Interviewer: A histidine sits on an exposed strand of this target, an ABM domain-containing protein from Chloroflexota, and a nanobody lies against it. Both chains are numbered sequentially, without antibody numbering.

Target: MAIRLIVHLQALPGKQEEMVDAYRKRVKEVRSEPGCIDFRAFQDIENPDQIVLIEGWESQESLTVHGSVPKDPSATDPQSLRTAVGHERYEYE

Starting nanobody: QVQLQESGGGLVQAGGSLRLSCAASGSVISIAEVTWYRQAPGKQREWVATMTSSGKINYASSVEGRFTLSRDNAKNTVYLQMNSLKPEDTAVYYCNLWVFYWLYWGQGTQVTVSS

Co-folded model of the target and the binder:
């Protein structure tokens, strides 16, 4: 059972550009992870402080492994740039 | 399966306070990302506040300074303290848990603020 995640993110004040730049790199890194079907980021046309991540994962196991990857201490903390304002999860074939 | 139970809603006068609770059936609050939303009749659901698993908290600008999100890991419960309530805060309030990429929703609790 594959998993669709949709994650709604809001940039913290003044962090829009830095958030977008960080996600340009992040999407490429995540796409190379085992079990990642797709990982894309979309900026809201009407509200450019918002991005939506649309993710596809082969299984819950692949997601669990993804969440267990050690944080890179040299990378900018995503929580310093944005907050999650919505989460969606669906199972599909 | 985690179950969520929201409570603490009700009718209150403008300027008053309420504390909403979101109690989880499993010991998951300490590792969850907790989000509160509200939805007024005929309106889109609005994000209110998020607490990350590490305890960092962010608020929507419409409630910042008036609402305070906190958690009690021993009681496996999250609280939304709502002060200086306004009629525009009238809505059904939902809590949501995001735990290891699993999503759990509460059923909602009604908050009505009279002018």
């Amino acid at each position: 059972m594959a998993i669709r995640l949709i994650v709604h993110l809001q940039a913290l004040p003044g962090k829009q550009e830095e958030m977008v730049d960080a996600y340009r790199k992040r999407v490429k890194e995540v796409r190379s992870e085992p079990g990642c079907i797709d990982f894309r980021a979309f900026q809201d046309i009407e509200n450019p402080d918002q991005i939506v991540l649309i993710e596809g994962w082969e299984s819950q196991e692949s997601l669990t492994v993804h969440g267990s990857v050690p944080k890179d201490p040299s990378a900018t903390d995503p929580q310093s740039l944005r907050t999650a304002v919505g989460h969606e999860r669906y199972e599909y074939e | 399966q985690v179950q969520l139970q929201e409570s603490g809603g009700g009718l209150v006068q403008a300027g008053g306070s309420l504390r909403l609770s979101c109690a989880a059936s499993g010991s998951v609050i300490s590792i969850a990302e907790v989000t509160w939303y509200r939805q007024a009749p005929g309106k889109q659901r609005e994000w209110v506040a998020t607490m990350t698993s590490s305890g960092k908290i962010n608020y929507a600008s419409s409630v910042e300074g008036r609402f305070t999100l906190s958690r009690d890991n021993a009681k496996n419960t999250v609280y939304l303290q709502m002060n200086s309530l306004k009629p525009e805060d009238t809505a059904v309030y939902y809590c949501n848990l995001w735990v290891f990429y699993w999503l759990y929703w509460g059923q909602g609790t009604q908050v009505t603020v009279s002018s």

How do they meet?

Designer: That histidine, the target's H87, touches the binder's E33, W98 and L103. Binder Y37 and T50 hydrogen-bond to the backbone of the same strand, while CDR2 meets target Q79 and CDR3 reaches the helix carrying Q60 and L63. All structures and binding outcomes here are computational estimates, and none has been measured.

Interviewer: Each variant is compared with the incumbent, the best design so far. What does T52->N + W102->Y do to the binder?

Designer: It ranks higher and becomes the incumbent. In CDR3, tyrosine keeps tryptophan's packing against target Q60 and R89 and adds a hydrogen bond to Q60, which may explain the gain. In CDR2, N52 gives up threonine's contact with target Q79.

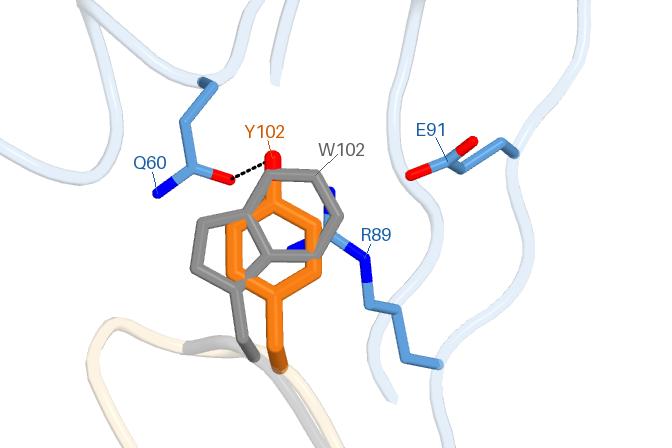
W102->Y beside target Q60, R89 and E91, with the old side chain gray, the new one orange and the target's residues blue. The close-ups each come from a single predicted structure, whose polar contacts are dashed; some don't hold up in repeat predictions, and the text doesn't count them.

Interviewer: And N58->Y + F100->W?

Designer: Predicted affinity falls sharply, and no reliable pose emerges. In the incumbent, N58 in CDR2 rests against target T83, and the backbone of F100 in CDR3 bonds to target Q60. Both replacements are larger, so crowding is plausible at either position.

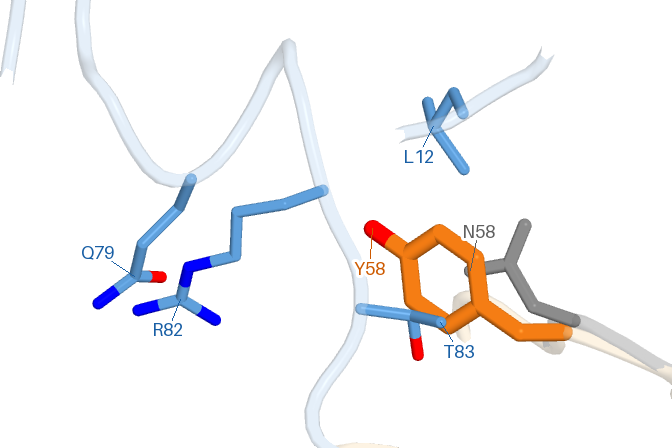
N58->Y overlaid on the earlier pose, near target L12, Q79 and T83.

Interviewer: How does Y102->F + L103->A fare?

Designer: It ranks lower. Phenylalanine still lies against target Q60 and R89 but lacks the hydroxyl to bond with Q60, and alanine loses leucine's contact with target H87. Either loss could outweigh the new bond from binder Y101 to the backbone of target G67.

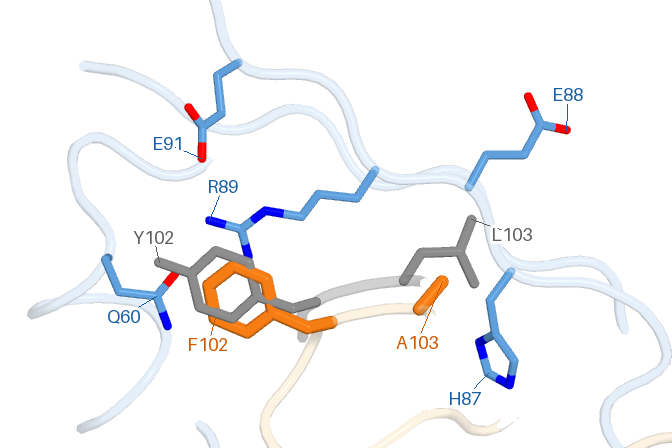
Y102->F + L103->A with target Q60, H87 and R89.

Interviewer: What about N58->H + Y101->R?

Designer: The predicted effect is strongly negative. H58 keeps touching target T83 and also reaches L12. In CDR3, arginine retains tyrosine's contacts with target L5, L63 and R89 but loses G67, and binder F100 loses its bond to Q60. A flexible, charged chain probably suits that leucine-lined patch less well than a ring, though H58 may share the blame.

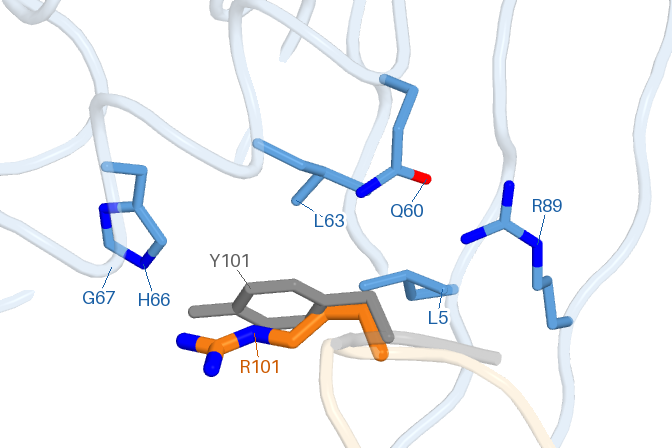
Y101->R among target L5, L63, G67 and R89.

Interviewer: What happens with E33->R + Y101->S?

Designer: It ranks far lower, without a dependable pose. E33 in CDR1 accepts a hydrogen bond from target H87 in the incumbent, and arginine reverses its charge. Serine is presumably too small to cover target L5 and L63 as tyrosine does.

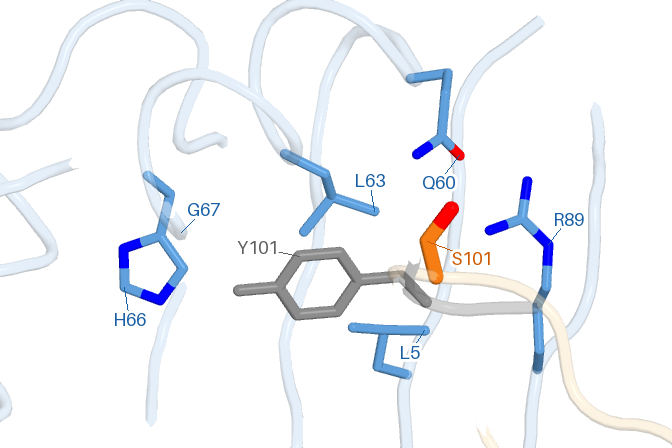
Y101->S overlaid on the earlier pose, near target L5, L63 and G67.

Interviewer: And E33->I + K56->Y?

Designer: This variant is predicted to bind much more weakly, and its placement is uncertain. Isoleucine's side chain cannot hydrogen-bond to target H87. K56 in CDR2 only grazes target L12 and S80, so I suspect the lost glutamate, although the added tyrosine could also interfere.

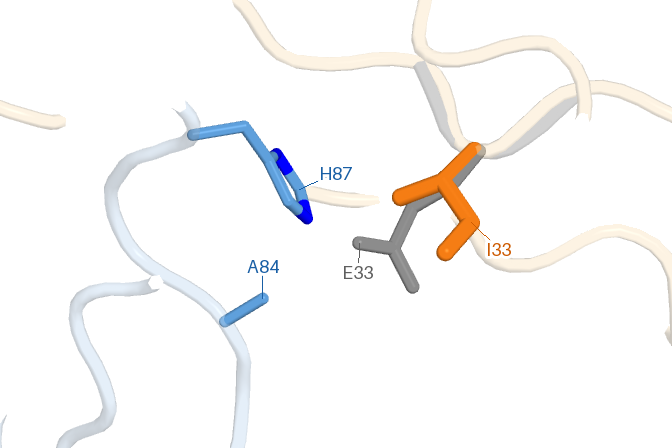
E33->I overlaid on the earlier pose, beside target A84 and H87.

Interviewer: Within CDR3, what does N96->Q + W98->N do?

Designer: Predicted affinity drops steeply, with no trustworthy pose. N96 only brushes target H87, whereas W98 lies against both H87 and L5. A small amide likely cannot replace that broad aromatic surface.

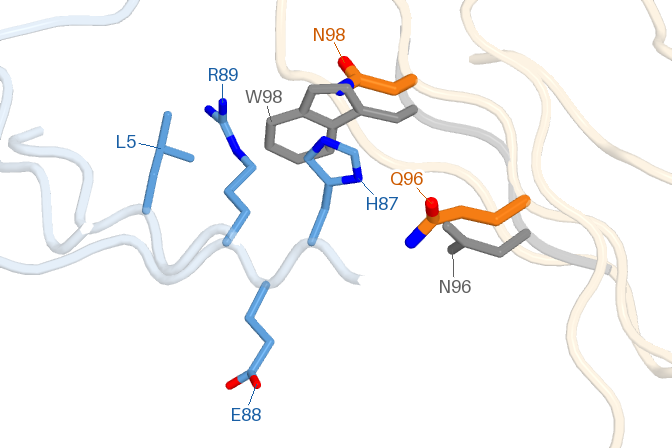
N96->Q + W98->N near target L5, H87 and R89.

Interviewer: How about S30->P + L103->N?

Designer: The predicted effect is positive, and both substitutions carry forward. N103 trades leucine's packing on target H87 for a hydrogen bond to its backbone, a natural partner for an amide. Binder Y101 now bonds to target G67's backbone instead of packing there, while binder F100 and Y102 loosen from Q60. Position 30 in CDR1 has no stable contact either way, so any contribution from proline is probably indirect.

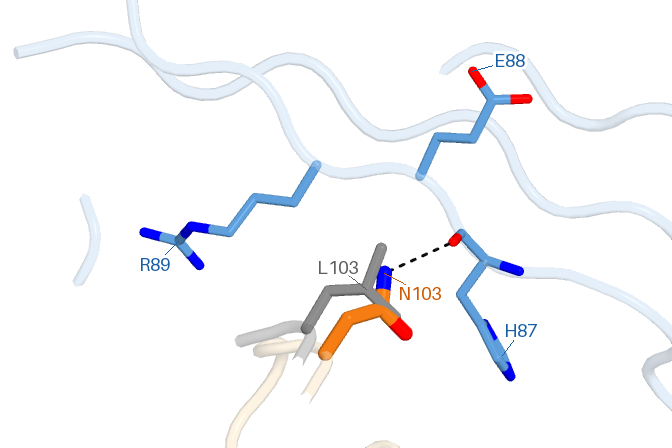
L103->N alongside target H87, E88 and R89.

Interviewer: What comes of T50->S + Y102->W?

Designer: It ranks much lower and has no convincing pose. Serine could preserve T50's bond to the backbone of target A84, but lacks a methyl group that may steady it. Tryptophan removes the hydroxyl from Y102, which now bonds to target R89. Yet the starting design accommodates tryptophan there, so the contacts don't explain so large a fall.

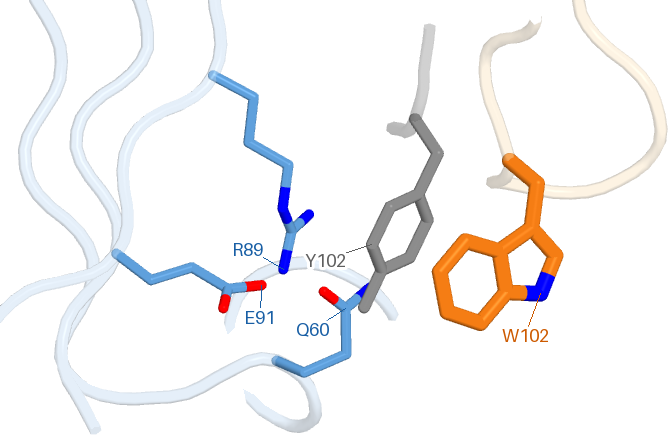
Y102->W overlaid on the earlier pose, near target Q60, R89 and E91.

Interviewer: And F100->D + Y102->H?

Designer: Predicted affinity rises, making this the incumbent. F100 only skims target Q60 and R89, whereas D100 restores the backbone bond to Q60. H102 stays against R89, though without tyrosine's hydrogen bond. Smaller polar residues may suit this polar edge, but the credit belongs to the pair.

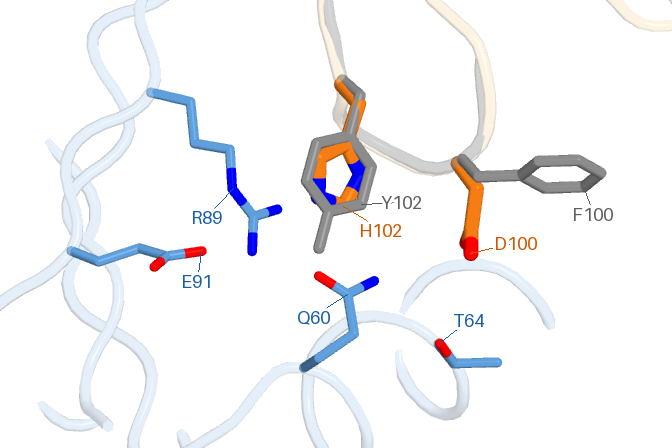
F100->D + Y102->H with target Q60, T64 and R89.

Interviewer: What about N58->D + N103->L?

Designer: The predicted effect is heavily negative, and the pose is unresolved. Aspartate puts a charge where N58 touches and hydrogen-bonds to target T83. Leucine gives up the side-chain bond to target H87's backbone. Either could be responsible.

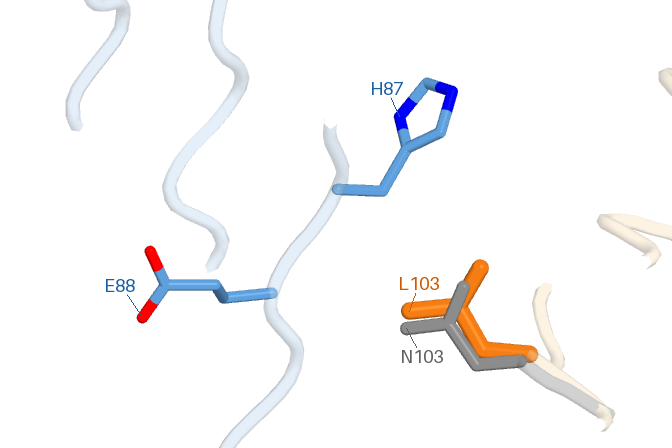
N103->L overlaid on the earlier pose, beside target H87 and E88.

Interviewer: In CDR2, how does T50->P + N52->H do?

Designer: It is predicted to bind more weakly. Proline touches target T83 and V85 but cannot donate threonine's bond to the A84 backbone. H52 keeps the bond that N52 has by now formed with target Q79. Binder E33 loses its bond to H87, and binder K56 its bond to Q79's backbone. New packing by binder W47 and K56 apparently fails to compensate.

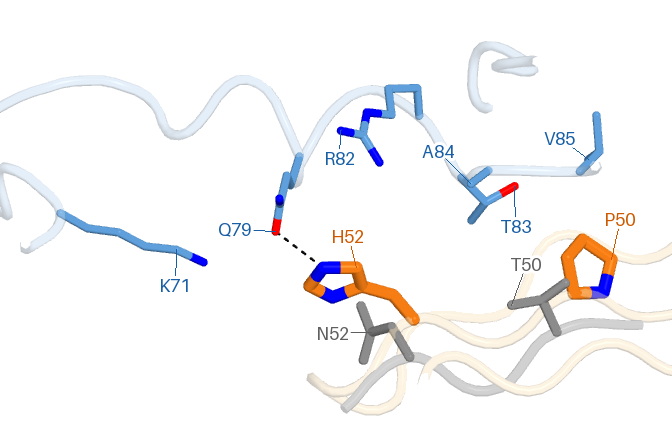
T50->P + N52->H near target Q79, T83, A84 and V85.

Interviewer: And N52->K + N103->L?

Designer: This one ranks far lower. Lysine bonds to target Q79's backbone, while L103 returns to packing on target H87 without a hydrogen bond. The bonds from binder E33 and K56 vanish again. Both variants restoring leucine fare badly, which suggests N103 matters, though neither isolates it.

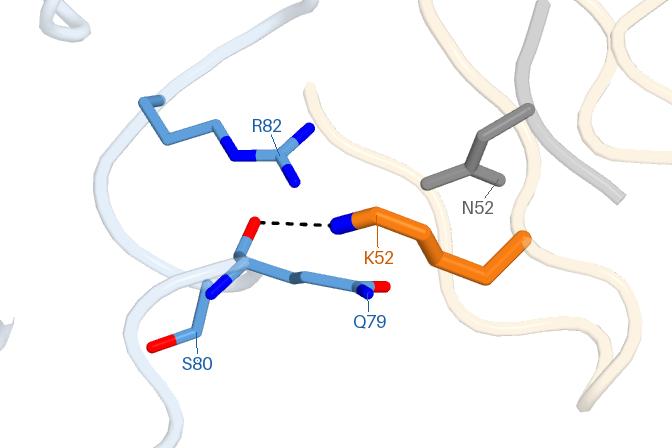
N52->K beside target Q79, S80 and R82.

Interviewer: What does W98->F + Y101->L do?

Designer: Predicted affinity falls a long way, and no pose is credible. W98 now hydrogen-bonds to target H87 and touches H87 and R89, while Y101 bonds to target G67's backbone. The replacements stay hydrophobic but are smaller and lack side-chain donors, so hydrophobicity alone seems insufficient.

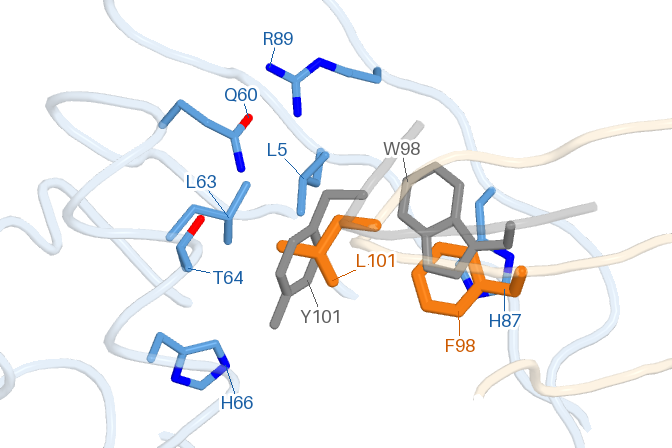
W98->F + Y101->L among target L5, L63, H87 and R89.

Interviewer: How about S53->L + N58->G?

Designer: It ranks higher and takes over as incumbent. In CDR2, position 53 goes from no lasting contact to a backbone bond with target Q79. Glycine surrenders N58's bond to target T83, and binder K56 loses its bond to Q79. However, binder T50 now nestles against T83 and A84, and binder W47 shifts from T83 to Q10. Removing a side chain may let this face settle better, though leucine could contribute too.

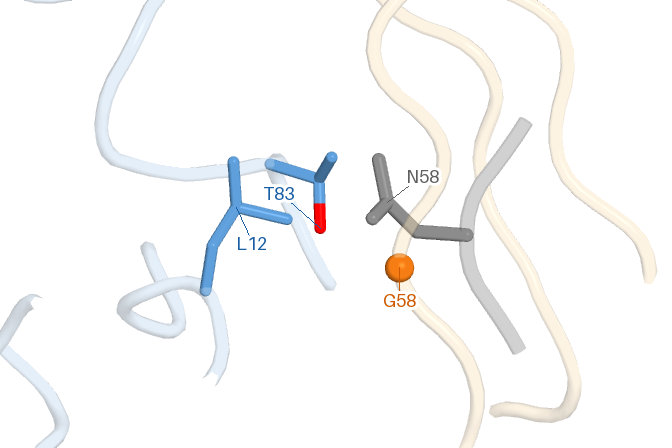
N58->G near target L12 and T83.

Interviewer: And S54->D + Y101->V?

Designer: The predicted effect is severely negative, leaving the pose in doubt. S54 in CDR2 bonds to target D77, so aspartate would put like charges together. Valine is probably too short to span target L5, L63, H66 and G67 as tyrosine does.

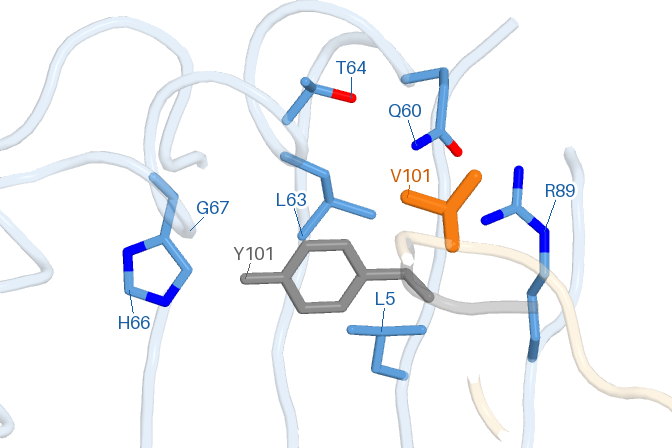
Y101->V overlaid on the earlier pose, near target L5, L63, H66 and G67.

Interviewer: Which design is best overall?

Designer: The one carrying S30->P + T52->N + S53->L + N58->G + F100->D + W102->H + L103->N. It ranks far higher than the start, with a confidently predicted interface.

Final nanobody: QVQLQESGGGLVQAGGSLRLSCAASGSVIPIAEVTWYRQAPGKQREWVATMNLSGKIGYASSVEGRFTLSRDNAKNTVYLQMNSLKPEDTAVYYCNLWVDYHNYWGQGTQVTVSS

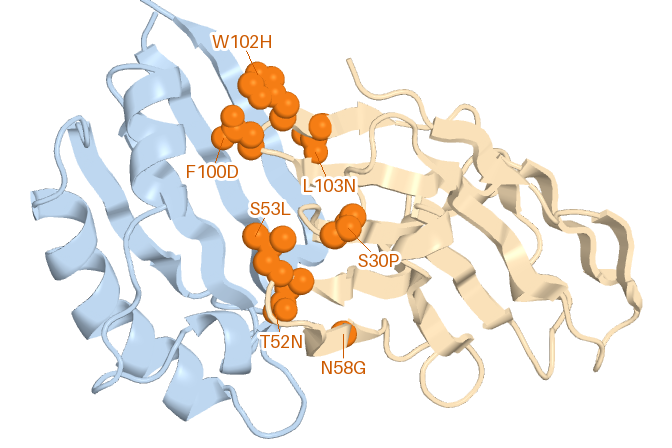
The final complex, with the target pale blue, the binder pale orange and side chains that differ from the start as orange spheres.

Interviewer: What does this target want from a binder?

Designer: The substitutions come in pairs, so individual preferences are inferences. The predictions favor large aromatics that can donate hydrogen bonds: binder W98 against target L5 and H87, and binder Y101 across L5, L63, H66 and G67. Along the target strand, they favor binder E33 bonding to H87, and binder T50 and N103 bonding to the backbone of A84 and H87. Binder Y37 and W47 meet V85, but are never varied.

Around that core, the predictions favor compact polar residues: binder N52 at target Q79 and R82, S54 at D77, D100 at Q60 and T64, and H102 at R89. They also favor glycine at binder 58, paired with leucine at 53. They argue against replacing E33, T50, W98 or Y101, restoring leucine at 103, putting bulk or charge at 58, and facing target D77 with another acid.